The target is a type II toxin-antitoxin system RelE/ParE family toxin from a Microbacteriaceae bacterium.

Target sequence: MLDSPEWTLEWSLKADRQIRKLDKSVVQRVLRKLEWLKQNPNPRELLTELKDNWAGCYRLRIQEYRVILEILEGTHTLLVLEVGHRKDIYSDQ

Starting nanobody sequence: EVQLVESGGGLVQAGGSLRLSCVASGITVENRRLAWYRQPPGNERDWVATIAVSGIGYADSVKGRFTVSRDNAKNTLYLQMNSLEPEDTATYYCWDYVAAIWGQGTLVTVSS

Computed backbone of the complex, before any changes:
Amino acid sequence: MLDSPEWTLEWSLKADRQIRKLDKSVVQRVLRKLEWLKQNPNPRELLTELKDNWAGCYRLRIQEYRVILEILEGTHTLLVLEVGHRKDIYSDQ
Amino acid sequence: EVQLVESGGGLVQAGGSLRLSCVASGITVENRRLAWYRQPPGNERDWVATIAVSGIGYADSVKGRFTVSRDNAKNTLYLQMNSLEPEDTATYYCWDYVAAIWGQGTLVTVSS
């Protein structure tokens, strides 16, 4: 049994549409990495903080793919805002 | 159904001020990650400002002149625009990061 509760994973409508367009092997890799992340009590330690329009958000790297997420401490939630290939997830930061 | 409705745009002389409003329905603006973007005529949408629990950010071109805020009782996002310049001429949109919904936009024209 874990000593702390797992984070809840939630998806924006945009991120849901984006992941549906990815190849199944990519989806599997992304989901496996997110499952690993939500089990860590301090997920921001495993992530890169973003700035500008993504201020307060974080980036998870999966090979050439990126997940942009917000950590909602009050509800113990990792909210996935975007997911896609790094060329499509252009850093406006 | 999430809806965002912008208002407050208009014609203003350079150096002037305007306050834009974005009234939300179907969501609560409190604790929501929301932004203002603008689209100058014939150009792409550019980020202006973001407000979220995790942080507030401004584009370099508007820092010190624009302020984003929200009124939870009115379920409204605001953009206070001061010291307006002709380059601020654009249609201004509010954006909900979670629902991926844009408002219809409100036109701001700054004359020299």

Every structure and binding outcome here comes from computation, and none has been measured.

We begin with Arg33Pro and Ala99Ser, numbering sequentially along each chain. The binder's Arg33, in CDR1, forms a salt bridge with target Glu70, hydrogen-bonds to the backbone of Asn53 and Ala55, and lies against Trp54 and Cys57. Ala99, in CDR3, grazes target Leu13 and Arg17. Next to the reference (our best design so far, here the starting nanobody), the mutant is predicted to bind worse. It has no reliable docking position. Proline offers neither charge nor hydrogen-bond donors, making it the likelier culprit.

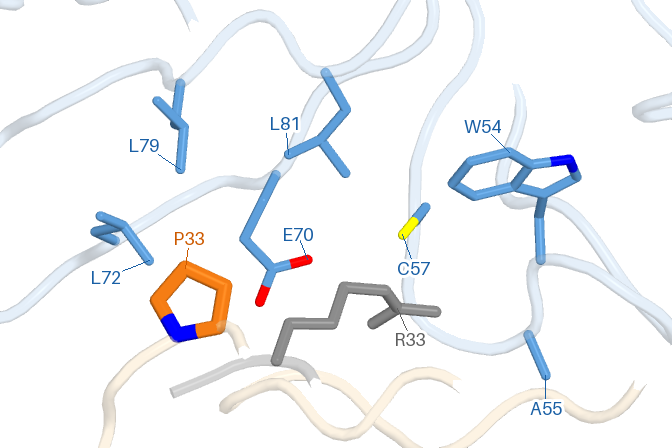
Arg33Pro near target Trp54, Cys57 and Glu70, with the old side chain gray, the new one orange and target residues blue. These views use one predicted model apiece and draw its polar contacts as dashes; only those that persist from model to model count as bonds in the text.

Arg33Val changes only the arginine that links the target's Asn53 loop to Glu70 on a strand. In silico, it should lower affinity. The complex becomes uncertain, probably because a short, nonpolar valine can neither span that distance nor pair with a carboxylate.

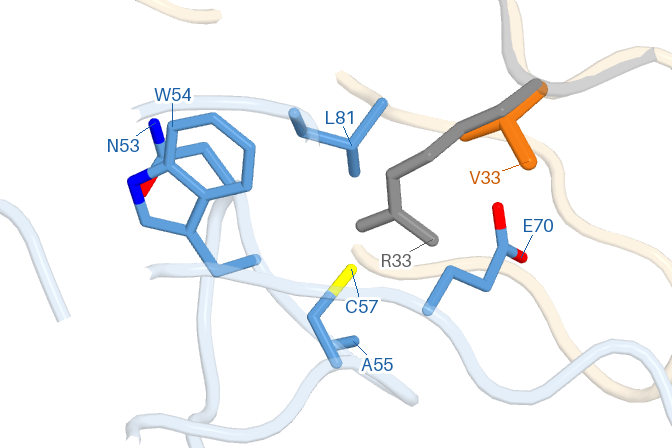
Arg33Val laid onto the reference's pose, near target Asn53, Trp54 and Glu70.

Glu30Arg reverses a CDR1 charge that has no lasting target contact, while Ala99Ser alters the alanine beside target Leu13 and Arg17. Together they have essentially no effect on predicted binding, and the reference stays. Arg30 finds no steady partner, and Ser99 just brushes Leu13. Serine seems tolerated here, which further implicates proline in the first mutant.

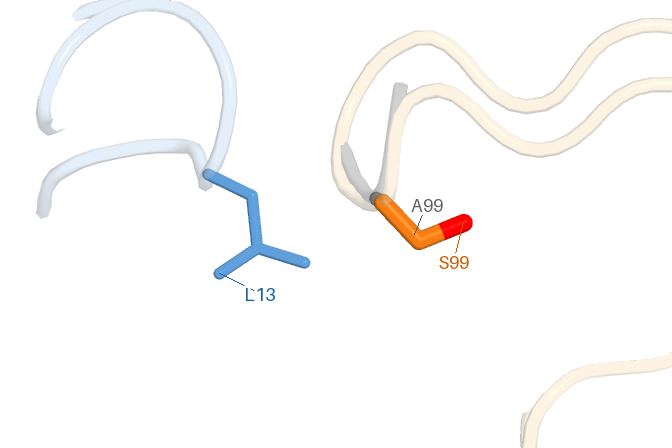
Ala99Ser beside target Leu13.

Gly57Lys comes with Tyr97Asp. The binder's Gly57, in CDR2, makes no consistent contact, whereas Tyr97, in CDR3, rests on target Trp54 and hydrogen-bonds to the Asn53 backbone. The computed verdict is unfavorable. No dependable binding mode emerges. Aspartate lacks the ring and reach of tyrosine, although the lysine may also contribute.

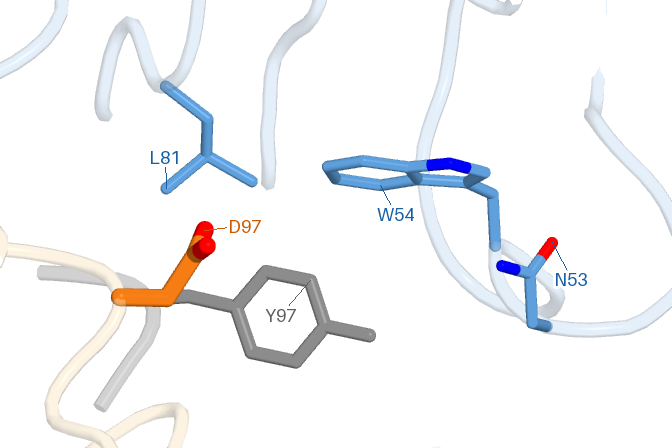
Tyr97Asp near target Asn53, Trp54 and Leu81.

Ser54Asn and Tyr97Lys replace a CDR2 serine that touches target Gly56 and hydrogen-bonds to Glu70, along with the tyrosine on Trp54. Against the reference, this mutant is expected to bind worse. Its placement is unresolved. Lysine is long but has no flat face to offer tryptophan, and asparagine may crowd the serine's site.

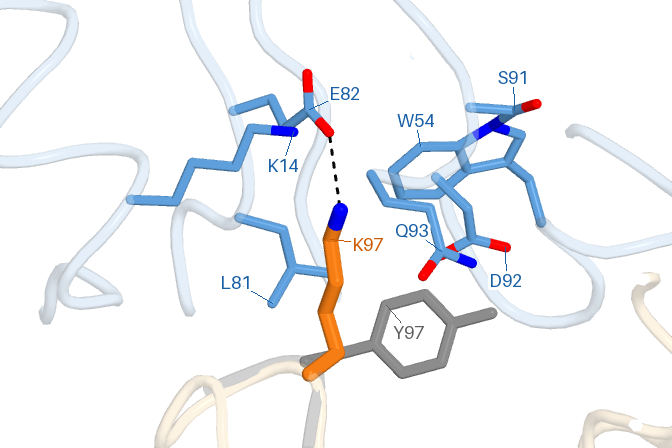
Tyr97Lys with target Lys14, Trp54, Leu81 and Glu82.

Tyr97Met changes the same tyrosine, and Val98Ser changes its neighbor, whose backbone hydrogen-bonds to that of target Leu13 in a helix. In silico, the pair should reduce affinity. The model cannot settle on an arrangement. Serine could in principle keep a backbone bond, so we suspect methionine, which is hydrophobic but has no ring or hydroxyl.

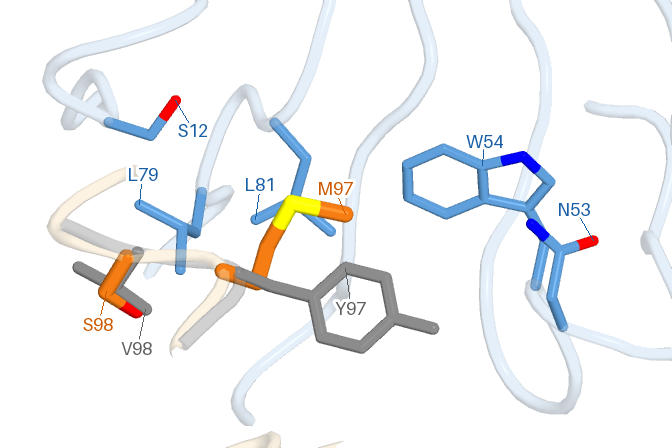
Tyr97Met and Val98Ser laid onto the reference's pose, near target Ser12, Asn53, Trp54 and Leu79.

Arg33Gln and Ser54Asn put amides in place of the binder residues that bond to target Glu70. They weaken predicted binding, and the contacts can no longer be assigned. Glutamine can donate hydrogen bonds, but it is shorter than arginine and uncharged. Polarity alone may be insufficient, though Asn54 clouds that reading.

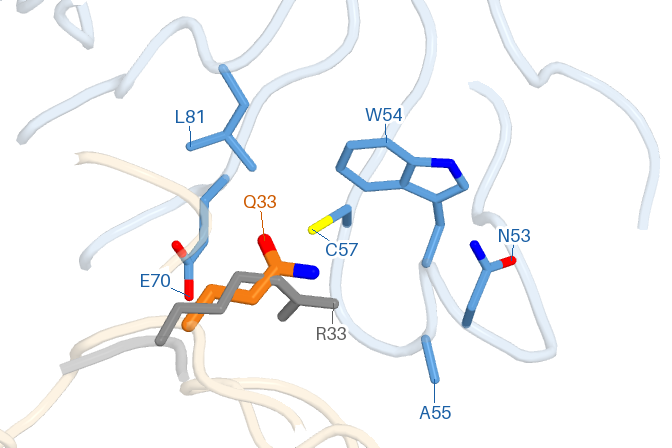
Arg33Gln near target Asn53, Trp54 and Glu70.

Now take Ser54Phe, Tyr97Ala and Val98Ile. The original residues meet target Gly56 and Glu70, Asn53 and Trp54, and Leu13, respectively. The computed call is unfavorable, and the docking is doubtful. Phenylalanine brings bulk without a hydroxyl, while alanine removes the ring beside Trp54, so we cannot single out a cause.

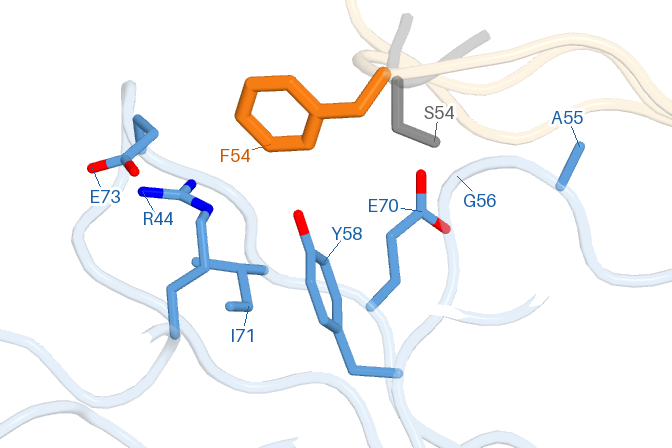
Ser54Phe near target Ala55, Gly56, Tyr58 and Glu70.

Thr50Asn alters a CDR2 threonine that hydrogen-bonds to the backbone of target Asn53. Compared with the reference, the mutant is predicted to bind less well. It lacks a trustworthy orientation. Both side chains are polar, so the difference may lie in shape, with the longer amide fitting poorly against the target loop.

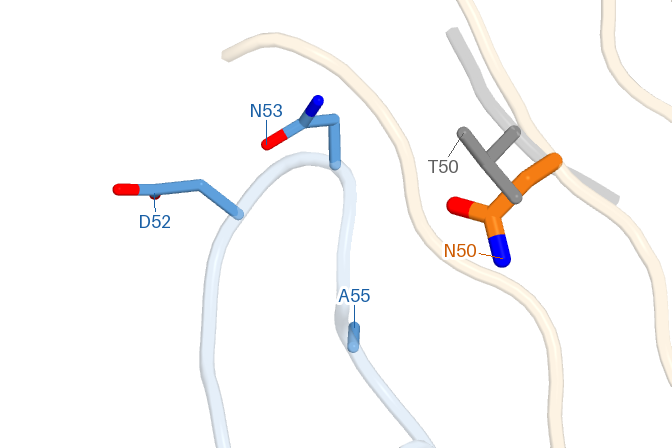
Thr50Asn beside target Asp52, Asn53 and Ala55.

Thr50Arg, Tyr97Thr and Ala100Val change the threonine and tyrosine bonded to target Asn53, plus a CDR3 alanine lying against Lys14. In silico, they should lower affinity. No clear complex results. Arginine and valine might crowd their sites, and threonine holds its hydroxyl much closer to the backbone than tyrosine does. Any of these could matter.

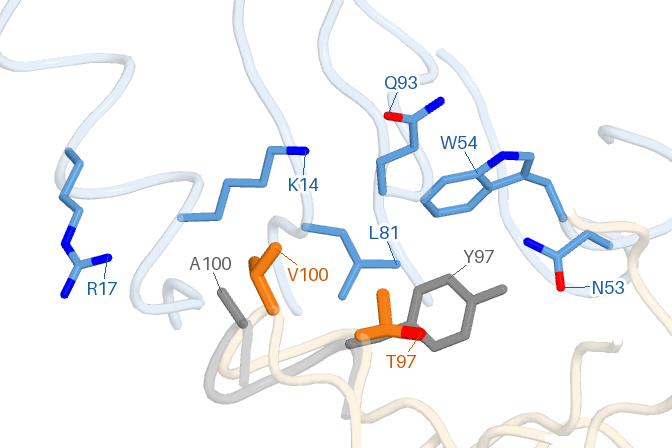
Tyr97Thr and Ala100Val with target Lys14, Arg17, Asn53 and Trp54.

Arg33Ser and Tyr97Arg replace the binder side chains that share target Asn53 and Trp54. The pair weakens modelled binding and leaves the interface undefined. Serine probably cannot reach Glu70, and an arginine at position 97 evidently does not make up for the one removed.

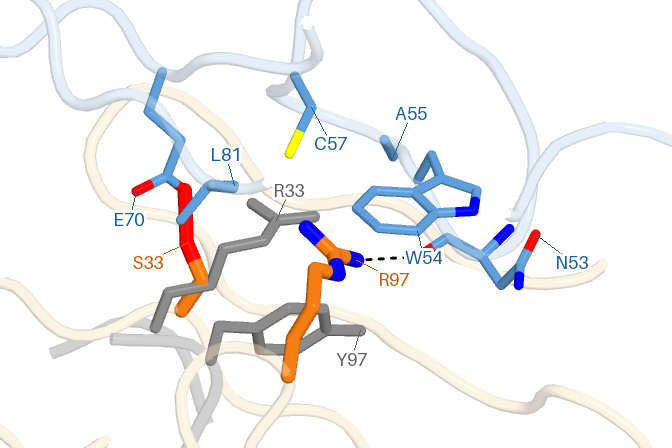
Tyr97Arg and Arg33Ser near target Asn53, Trp54 and Glu70.

Ala100Gly removes the methyl group resting on target Lys14. The computed call is strongly favorable, and this mutant becomes the reference. Gly100 only skims Lys14 and Arg17, while the binder's Trp95 now leans on Lys14. Less bulk or a more flexible backbone may let CDR3 settle against the helix. The bond from Thr50 to target Asn53 disappears, so it is apparently dispensable, and Thr50Asn more likely suffers from poor fit.

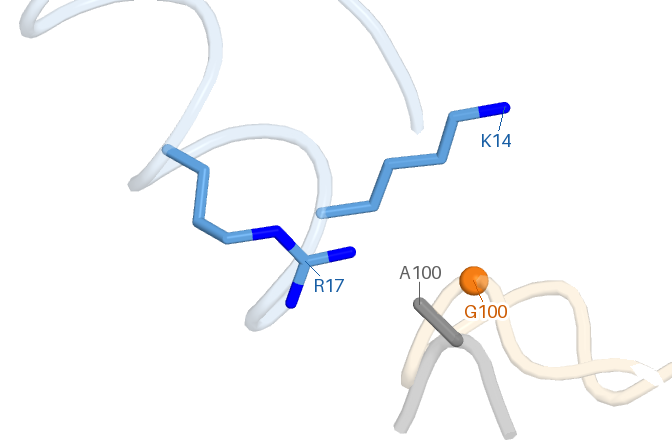
Ala100Gly beside target Lys14 and Arg17.

With Gly100 carried forward, Tyr97Arg alone replaces the ring that meets target Trp54 and Asn53. Next to the new reference, the mutant is predicted to bind far worse. It cannot be placed with confidence. Here the effect belongs to position 97, and it suggests that length and hydrogen-bond donors cannot stand in for tyrosine's ring and hydroxyl.

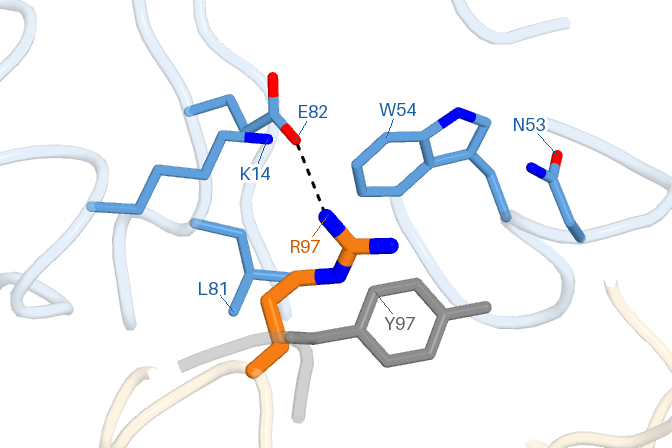
Tyr97Arg near target Lys14, Asn53, Trp54 and Leu81.

Ser54Gly removes the side chain contacting target Gly56 and Glu70, and Gly100Asn adds one where the binder passes Lys14 and Arg17. In silico, they should lower affinity sharply. The binding geometry becomes unreliable. Crowding by Asn100 would fit the preference for glycine over alanine, but the lost serine hydroxyl could matter too.

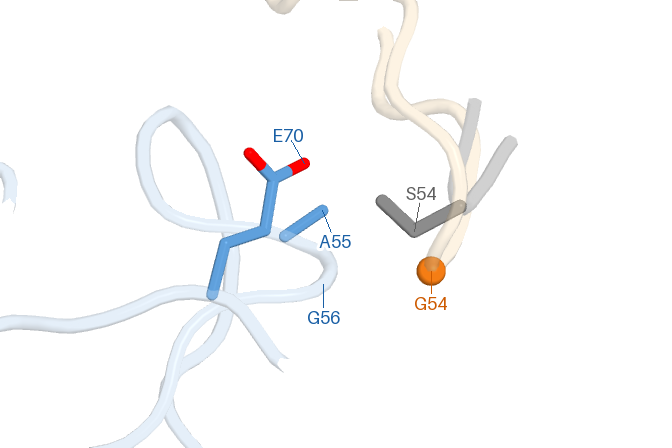
Ser54Gly near target Ala55, Gly56 and Glu70.

Val53Ala shortens a CDR2 residue in slight contact with target Glu70. Val98Gly removes a side chain that, in this reference, sits against target Ser12 while its backbone bonds to Leu13 and Lys14. The pair greatly improves predicted binding and joins Gly100 in the reference. The binder's Ala53 brushes Glu70 and Leu72, and Gly98 keeps its backbone bonds and adds one to Ser12. Binder Trp95 moves from target Lys14 to Asp92, and binder Trp102 meets Gln93. Shedding branched side chains may allow a closer fit, though neither substitution is isolated.

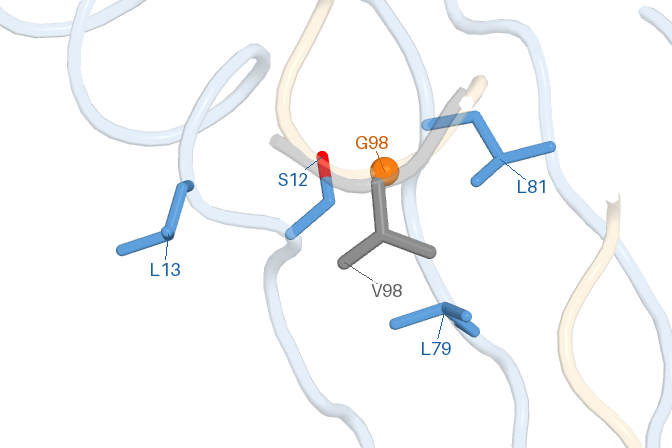
Val98Gly with target Ser12, Leu13, Leu79 and Leu81.

Consider Ala52Gly, Gly55Ala and Gly98His. In CDR2, Ala52 grazes target Glu70 and Gly55 has no stable contact, while Gly98 bonds through its backbone to target Ser12, Leu13 and Lys14. The computed verdict is favorable, and all three enter the reference. His98 retains the backbone bonds to Leu13 and Lys14, adds a side-chain bond to the Leu13 backbone, and nestles against Ser12, Leu13 and Leu79. The binder's Gly52 still grazes Glu70, and its Ala55 lightly touches target Ala55 and Gly56. Binder Ala53 gains a backbone bond to Glu70, while Trp95 leaves Asp92. Histidine's flat, polar ring plausibly suits this site better than valine, but the CDR2 changes may share the credit.

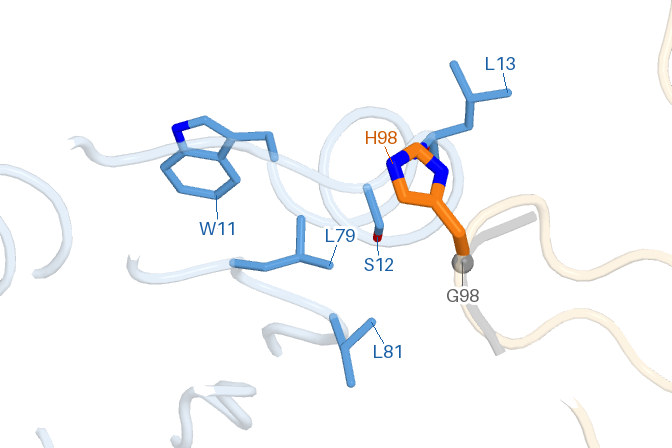
Gly98His among target Trp11, Ser12, Leu13, Leu79 and Leu81.

This mutant is the best overall, carrying Ala52Gly, Val53Ala, Gly55Ala, Val98His and Ala100Gly. Its interface is confidently modelled, and it is predicted to bind far better than the starting nanobody.

Final sequence: EVQLVESGGGLVQAGGSLRLSCVASGITVENRRLAWYRQPPGNERDWVATIGASAIGYADSVKGRFTVSRDNAKNTLYLQMNSLEPEDTATYYCWDYHAGIWGQGTLVTVSS

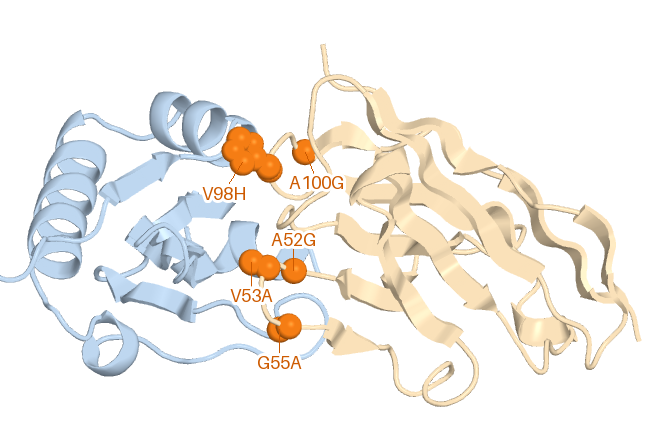
The whole final complex, with the target pale blue, the binder pale orange and side chains that differ from the start as orange spheres.

What does this target want from a binder? Around its loop from Asp52 to Cys57, the predictions favor arginine at binder position 33, reaching both the loop backbone and Glu70, and tyrosine at 97, meeting Trp54 and Asn53. Every mutant replacing either is predicted to bind worse. The binder's framework helps too, with Tyr37 bonding to Asn53 and Trp47 lying against Asp52 and Asn53.

Along the target helix bearing Leu13, Lys14 and Arg17, the predictions favor backbone hydrogen bonds from binder positions 98 and 99, with glycine at 100. Position 98 accepts glycine or histidine, the latter also reaching Leu79. Near Glu70, the favored CDR2 has small residues, including an Ala53 that bonds through its backbone. The predictions argue against asparagine at 50 and, less certainly, against added bulk at 100 or replacing Ser54, which is only ever changed alongside other residues.